# Antibody Fv variants against Erysipelotrichaceae nicotinic acid phosphoribosyltransferase

The target is nicotinic acid phosphoribosyltransferase from Erysipelotrichaceae, possibly a single domain of it: MIIISCPIKQDFVIETVEAIDTFQYKYEGKNGINLSFSVNTEDIEDAIKVAKAAIKSTEVGAVLYFQVKAA

Starting Fv, with VH and VL each numbered sequentially: VH: EVQLVQSGAEVKKPGASVKVSCKASGYNINFHVEHWVRQAPGQGLEWIGGIDPLLEKPKYRQKFQGRVTMTADTSTSTVYMELSSLRSEDTAVYYCARLKLFRHRGGAVYAFDVWGQGTLVTVSS VL: DVQVTQSPSSLSASVGDRVTITCRSSQSLVDSKGNNLLSWYLHKPGKAPQLLIYEASNRYSGVPDRFSGSGSGTDFTLTISSLQPEDFATYYCMQLYSTPFTFGQGTKVEIK

Predicted starting complex, target first:
């Protein structure tokens, strides 16, 4: 599980993360600004790095304030 | 349009090295993993390995471990495969391919949906 | 390593024929979610391989309806219901259950 903390553009973040093919990310729900995703790897640090870089590689994501961490 | 375009054919002597490039266009390589497959004359397809361009974290088939190096340059959307200590049995067409995750009720599965045009590497004395 | 074996190694057929190619795996290719991790590819000399079928039975986008895949576990089949001139090629199954990913030896479909 990973948590993405993002106060705005949450639907964009969910769509972007679920479009990643490096790992299988699945949106599981939210608690406030914290979006929870399951991922099909035990290498959580790699899953965090990939999710963060994928979001930042988009035009919208490049200017978002967000954090990606282990659950 | 999603494409993988590879570098041109190469002729090498035994013991040399070859480096094949594979440039992606029409998609963001930060979202995908790229793999390499080869076909020797009269033979079937053989998986070599793959690389995650963002993590720069390769996985190689055991028989190539120690002779193959896969790298990526995300700024140019290009992945590379270098094969060293070439032998005549390394003569083959080398393909890069994108690993696609197909999402489906109950889970997701991978397949190679986009392939490069192939690069002929000939190793002859 | 997981091995996959195709049958036949080659066949001759005419336009309009029904063609059946089988692929057998040395172990089950079913994951914990019930997915069959097998794909089928078409390959012509001098061209890139082309994805036909993923997850044993799902046609890839743009693949004609005459191509179908079936089977589960260890036994899989690719069927071409009515062979067309552009279908003369070599066909490969591939397991993506575990690394190293492995292909069948190929089935060459030739014009009769």
């Amino acid at each position: 599980m990973i948590i993405i903390s993002c106060p705005i553009k949450q639907d964009f973040v969910i769509e972007t993360v679920e479009a990643i093919d490096t790992f299988q990310y699945k949106y599981e729900g939210k608690n406030g600004i914290n979006l929870s995703f399951s991922v099909n790897t035990e290498d959580i640090e790699d899953a965090i790095k990939v999710a963060k870089a994928a979001i930042k590689s988009t035009e919208v994501g490049a200017v978002l304030y967000f954090q990606v961490k282990a659950a | 349009e999603v494409q993988l375009v590879q570098s041109g054919a190469e002729v090498k002597k035994p013991g040399a090295s070859v480096k094949v490039s594979c440039k992606a266009s029409g998609y963001n390589i930060n979202f995908h993993v790229e793999h390499w497959v080869r076909q020797a004359p009269g033979q079937g397809l053989e998986w070599i390995g793959g690389i995650d361009p963002l993590l720069e974290k390769p996985k190689y088939r055991q028989k190539f471990q120690g002779r193959v190096t896969m790298t990526a340059d995300t700024s140019t959307s290009t992945v590379y495969m270098e094969l060293s200590s070439l032998r005549s049995e390394d003569t083959a067409v080398y393909y890069c391919a994108r690993l696609k995750l197909f999402r489906h009720r109950g889970g997701a599965v991978y397949a190679f949906d986009v392939w490069g045009q192939g690069t002929l590497v000939t190793v002859s004395s | 390593d997981v091995q996959v074996t195709q049958s036949p190694s080659s066949l001759s057929a005419s336009v309009g024929d029904r063609v059946t190619i089988t692929c057998r795996s040395s172990q089950s290719l079913v994951d914990s979610k019930g997915n069959n991790l097998l794909s089928w590819y078409l390959h012509k000399p001098g061209k890139a391989p082309q994805l036909l079928i993923y997850e044993a039975s799902n046609r890839y986008s743009g693949v004609p309806d005459r191509f179908s895949g079936s089977g589960s576990g260890t036994d899989f089949t690719l069927t071409i219901s009515s062979l067309q001139p552009e279908d003369f090629a070599t066909y490969y199954c591939m397991q993506l259950y575990s690394t190293p990913f492995t292909f069948g030896q190929g089935t060459k479909v030739e014009i009769k």

All structures and binding effects described here are predicted by computation, and none has been measured experimentally.

(1) VH L55F with VH R103Y probably causes a large loss in predicted affinity relative to the starting design, the initial baseline. There, VH Leu55 lies against target Phe23, Asp46, Lys49 and Val50, while VH Arg103 hydrogen-bonds to the backbone of target Glu18 and Ile20 and forms a salt bridge with target Asp21. The mutant cannot be placed reliably. Tyrosine lacks arginine's charge and phenylalanine may crowd the leucine site, so either could be responsible.

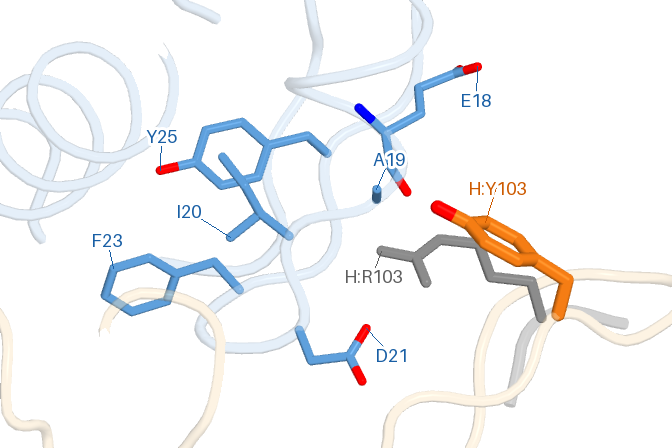
VH R103Y laid onto the baseline pose, with the old side chain gray, the new one orange, and target residues including Glu18, Ile20 and Asp21 blue. These views use one predicted model apiece and draw its polar contacts as dashes; the text follows the consensus of the predictions, so the two can differ.

(2) In the computational screen, VH L54W with VH R103L is predicted to weaken binding greatly. VH Leu54 rests on target Val50 and Ala53, a helical surface where tryptophan may be too bulky. Leucine at VH 103 can supply neither arginine's salt bridge nor its side-chain hydrogen bonds. No dependable complex emerges to separate these explanations.

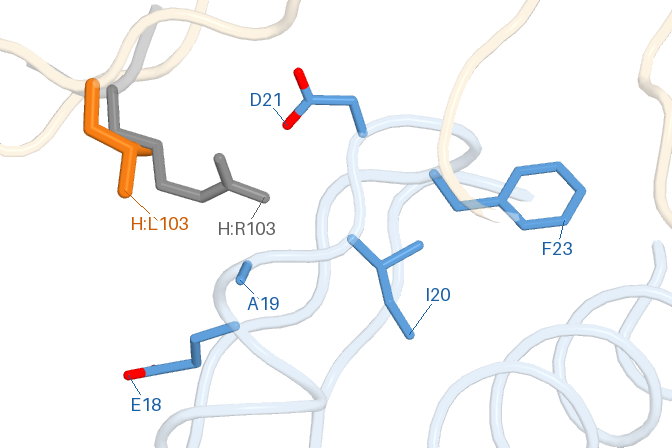
VH R103L on the baseline pose, near target Glu18, Ile20 and Asp21.

(3) Modelled engagement of the target by the VH N28Y, VH Y110E mutant wanes sharply. In the baseline, VH Asn28 hydrogen-bonds to target Ser57, and VH Tyr110 to the backbone of target Asp21 and Thr22. The mutant's placement is uncertain, but glutamate plausibly falls short of that backbone and brings negative charge toward an acidic residue.

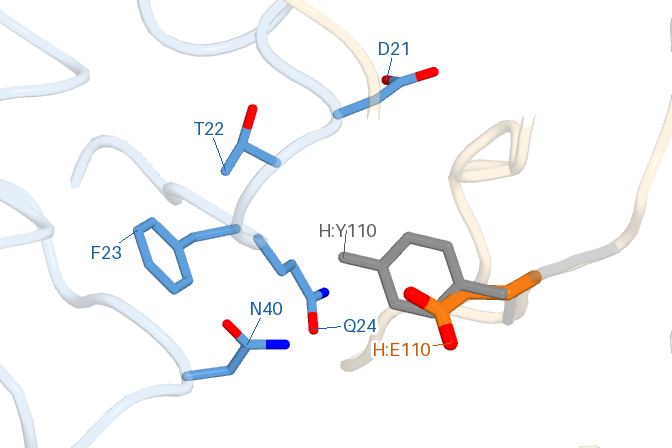
VH Y110E on the baseline pose, near target Asp21 and Thr22.

(4) Consider VH H32Q with VH V33T. The pair greatly helps predicted binding and becomes the baseline. VH His32 contacts and hydrogen-bonds to target Asp21, whereas the glutamine makes a backbone hydrogen bond to target Thr22. VH Val33 leans on that threonine, but its replacement has no persistent contact. VH Phe31 gains a backbone hydrogen bond to target Thr22 and exchanges target Thr16 and Ala19 for Ala53 and Ser57, while VH Asn28 loses its hydrogen bond. The benefit may reflect a resettling of CDR-H1 and cannot be assigned to either mutation.

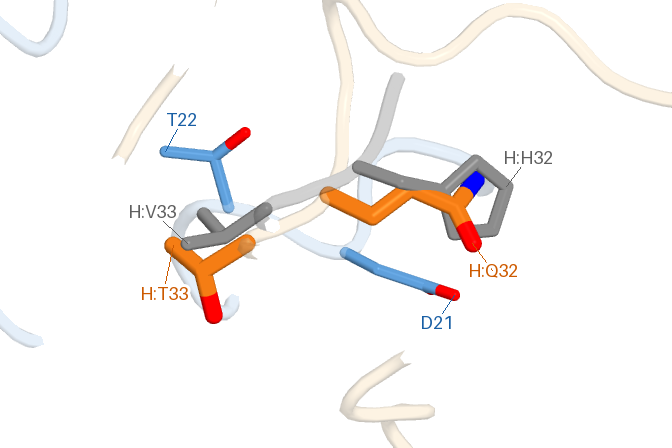
VH H32Q and V33T beside target Asp21 and Thr22.

(5) VH D52I with VH L54N reads as a probable gain in computed affinity, and both are carried forward. VH Asp52 only grazes target Thr22, whereas isoleucine packs against it. VH Asn54 keeps leucine's contact with target Ala53 but not Val50. VH Asn28 regains its bond to target Ser57, which VH Asn30 now touches. VH Phe31 trades target Ala53 and Ser57 for Thr16, and VH Leu55 leaves target Phe23. Closer packing and removal of a carboxylate facing an acidic surface may both contribute.

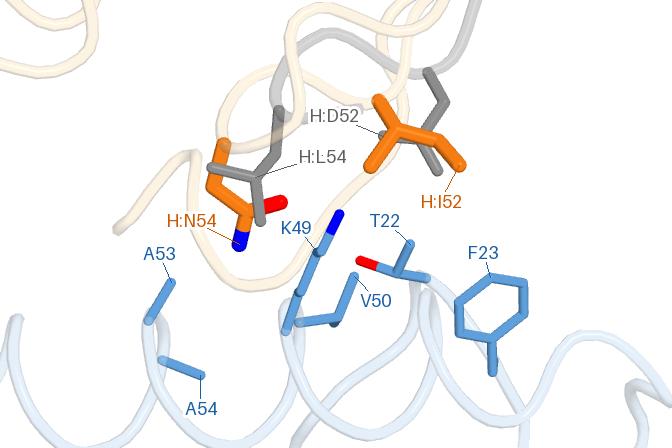
VH D52I and L54N with target Thr22, Val50 and Ala53.

(6) VH T33V with VH R103K is predicted to weaken binding severely. In the current baseline, VH Thr33 contacts target Thr22, and VH Arg103 holds target Glu18, Ile20 and Asp21. The mutant yields no trustworthy structure. Lysine keeps the charge but lacks the branched guanidinium group, which may be needed to reach backbone and carboxylate together. The return to valine could also contribute.

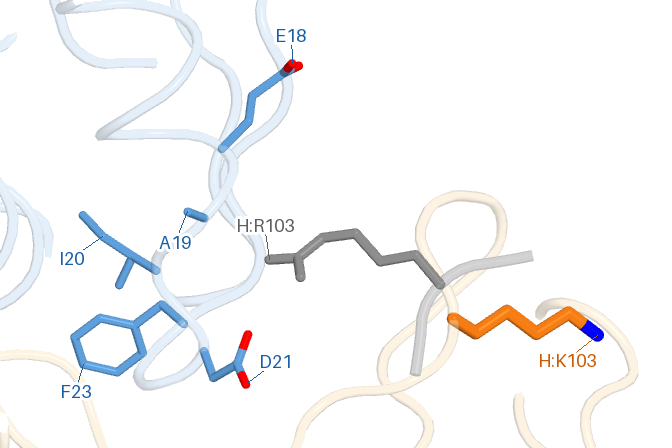
VH R103K on the baseline pose, near target Glu18, Ile20 and Asp21.

(7) Predicted engagement by the VH I52W, VL K33P mutant falls steeply. VH Ile52 sits against target Thr22, while VL Lys33 merely brushes target Gln24. The new contacts are unresolved. Tryptophan may overfill the space beside the threonine, or proline may distort CDR-L1.

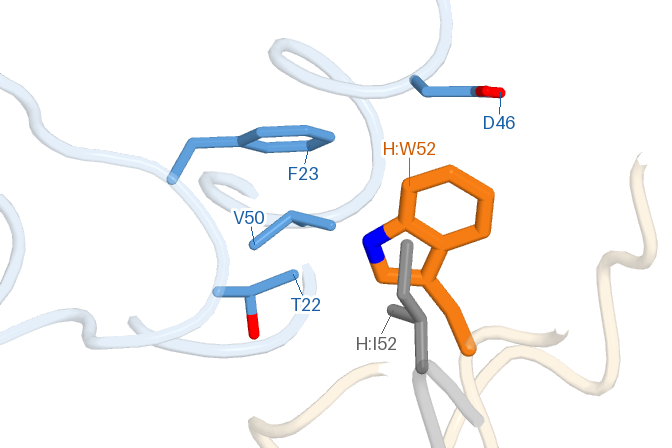
VH I52W with target Thr22, Phe23, Asp46 and Val50.

(8) Take VH Q32H with VH I52Q. The pair helps modelled binding and becomes the baseline. VH Gln52 preserves the packing against target Thr22, adds a hydrogen bond to it and reaches target Val50. The restored VH His32 still contacts target Asp21, but lacks the hydrogen bonds that glutamine makes to target Asp21 and Thr22 in mutant 5. Also lost are the contacts of VH Phe31 with target Thr58 and VH Thr33 with target Thr22, and the salt bridge from VH Lys57 to target Asp46. Glutamine at VH 52 may outweigh these losses by matching threonine's mixed polar and nonpolar character, although it is not tested alone.

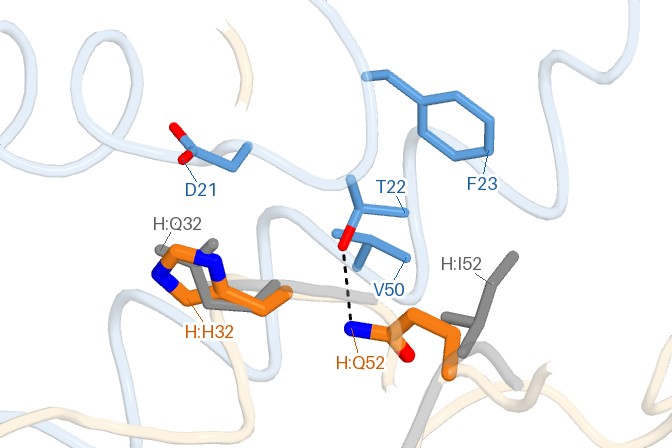
VH Q32H and I52Q with target Asp21, Thr22 and Val50.

(9) The likely result of VH N28Y with VH K100N is a large loss in predicted affinity. VH Asn28 hydrogen-bonds to target Ser57, and VH Lys100 forms a salt bridge with target Asp21. The mutant has no well-defined binding mode. Losing positive charge near the aspartate may be costly, but N28Y, shared with mutant 3, is equally suspect.

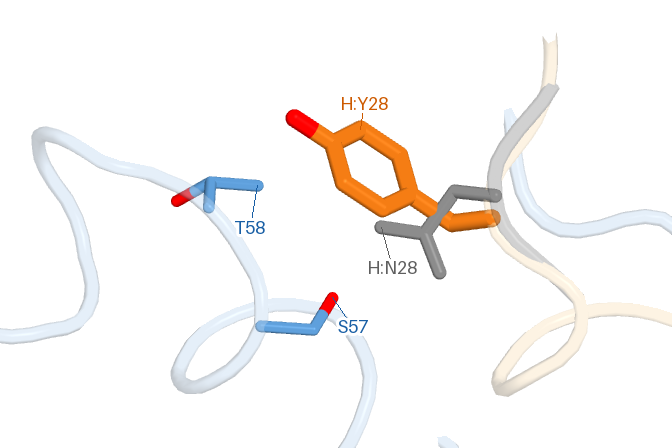
VH N28Y on the baseline pose, near target Ser57 and Thr58.

(10) The screen predicts that VH A108S with VH V109Y weakens binding substantially. VH Ala108 lies against target Gln24, and VH Val109 makes no lasting contact. These modest contacts do not explain so large an effect, and the mutant's own geometry is uncertain. An altered CDR-H3 shape is one possibility.

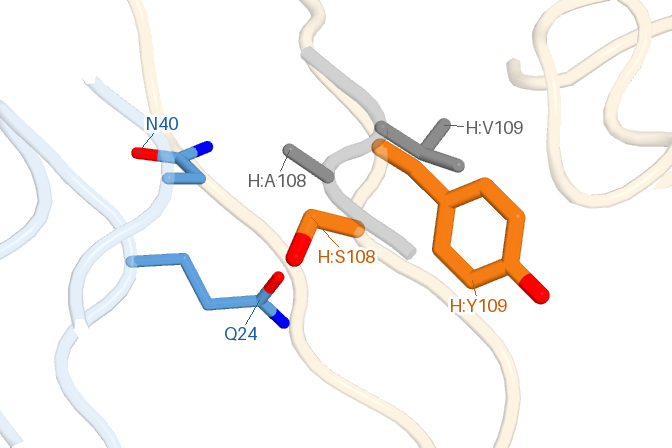
VH A108S and V109Y on the baseline pose, near target Gln24 and Asn40.

(11) Computed engagement by the VH K100R, VH G106S mutant persists essentially unchanged, and the baseline is retained. The salt bridge from VH Lys100 to target Asp21 gives way to a glancing arginine contact, and serine loses the marginal contact of VH Gly106 with target Gln24. This salt bridge thus seems dispensable, at least while a positive charge remains nearby.

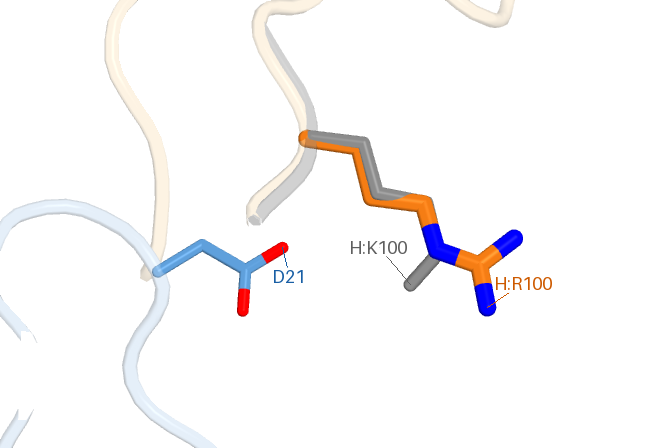
VH K100R beside target Asp21.

(12) Consider VH T33R with VH L55I. The pair greatly hurts predicted binding. VH Thr33 now only skims target Thr22, while VH Leu55 fits against target Asp46, Lys49 and Val50. No reliable arrangement is found for the mutant. Arginine may be too long for its site, or isoleucine's branching near the backbone may fit the target helix poorly.

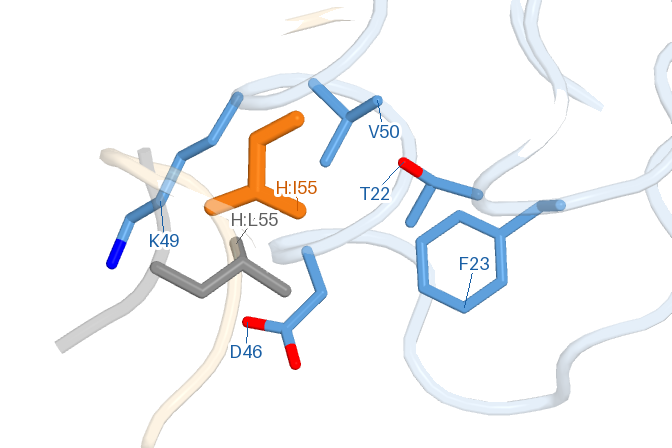
VH L55I on the baseline pose, near target Asp46, Lys49 and Val50.

(13) VH G107Q with VH Y110V probably brings a loss in modelled affinity. The backbone hydrogen bond from VH Gly107 to target Gln24 dwindles to a faint contact with glutamine in its place. The bonds from VH Tyr110 to the backbone of target Asp21 and Thr22 disappear with valine, which is shorter and has no hydroxyl. Either loss could account for the decline.

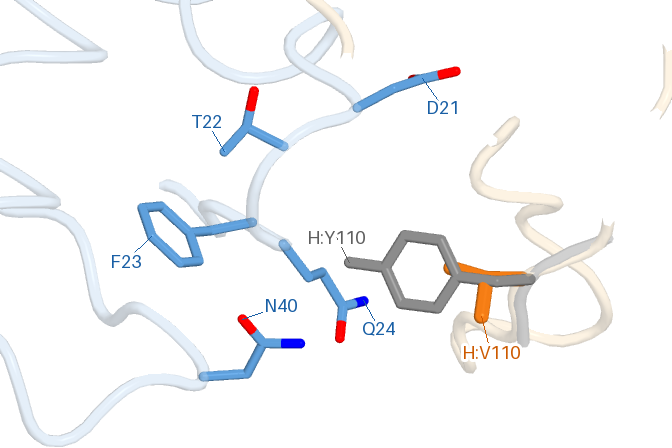
VH Y110V with target Asp21, Thr22 and Gln24.

(14) By computation, VH N30T with VH F31K is expected to weaken binding drastically. VH Asn30 touches target Ser57. VH Phe31 nestles among target Thr16, Ala19, Ile20 and Ala54, while its backbone hydrogen-bonds with target Asp21 and Thr22. The mutant cannot be positioned with confidence, but a charged lysine plausibly suits this largely nonpolar site poorly.

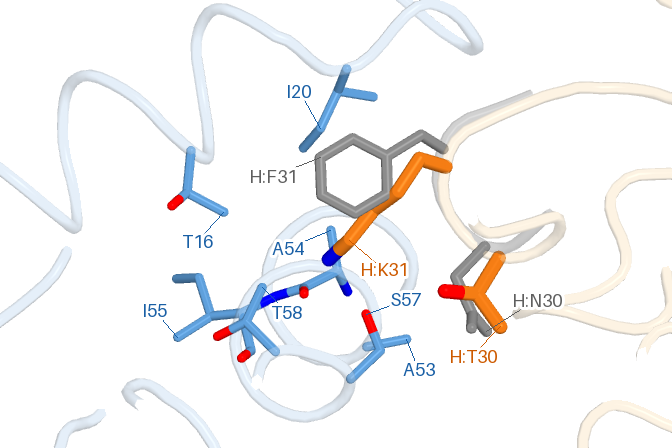
VH N30T and F31K on the baseline pose, near target Thr16, Ile20, Ala54 and Ser57.

(15) Predicted engagement by the VH F31H, VH Y110V mutant drops sharply. The mutations replace the phenyl ring beside target Ile20 and Ala54 and the tyrosine bonded to the target backbone, and no credible complex results. The decline exceeds that of mutant 13, which shares Y110V, suggesting that the smaller, more polar histidine is a poor substitute for VH Phe31.

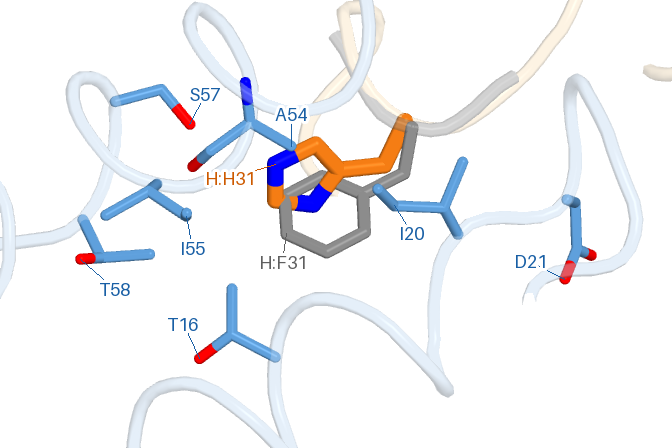
VH F31H on the baseline pose, near target Thr16, Ile20 and Ala54.

The best design overall is mutant 8, which differs from the start by VH V33T, D52Q and L54N. Its interface is confidently modelled, and it is predicted to bind far better than the starting design.

Final sequence: VH: EVQLVQSGAEVKKPGASVKVSCKASGYNINFHTEHWVRQAPGQGLEWIGGIQPNLEKPKYRQKFQGRVTMTADTSTSTVYMELSSLRSEDTAVYYCARLKLFRHRGGAVYAFDVWGQGTLVTVSS VL: DVQVTQSPSSLSASVGDRVTITCRSSQSLVDSKGNNLLSWYLHKPGKAPQLLIYEASNRYSGVPDRFSGSGSGTDFTLTISSLQPEDFATYYCMQLYSTPFTFGQGTKVEIK

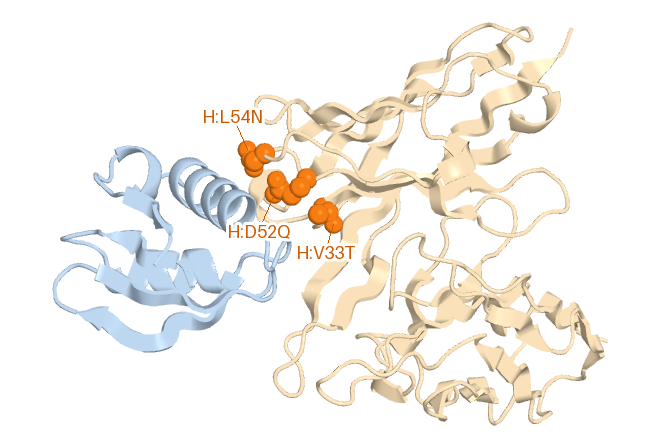
The whole final complex, with the target pale blue, the Fv pale orange and side chains that differ from the start as orange spheres.

The predictions favor a binder that surrounds the target loop from Asp21 to Gln24 with hydrogen bonds and positive charge while packing against the adjacent helices. In CDR-H3, this means arginine at VH 103, tyrosine at VH 110 and lysine or arginine at VH 100, with VH Leu101, Gly107 and Ala108 lining target Gln24. Packing favors phenylalanine at VH 31 and leucine at VH 55. The best combination also has neutral polar side chains: glutamine at VH 52 against target Thr22, asparagine at VH 28 and 30 beside target Ser57, asparagine at VH 54 and threonine at VH 33.

The predictions disfavor replacing VH Arg103, even with lysine, as well as polar residues at VH 31, shorter ones at VH 110, and bulky ones at VH 28, 33, 52, 54 or 55. Because every mutant combines two mutations, these preferences at individual positions remain inferences.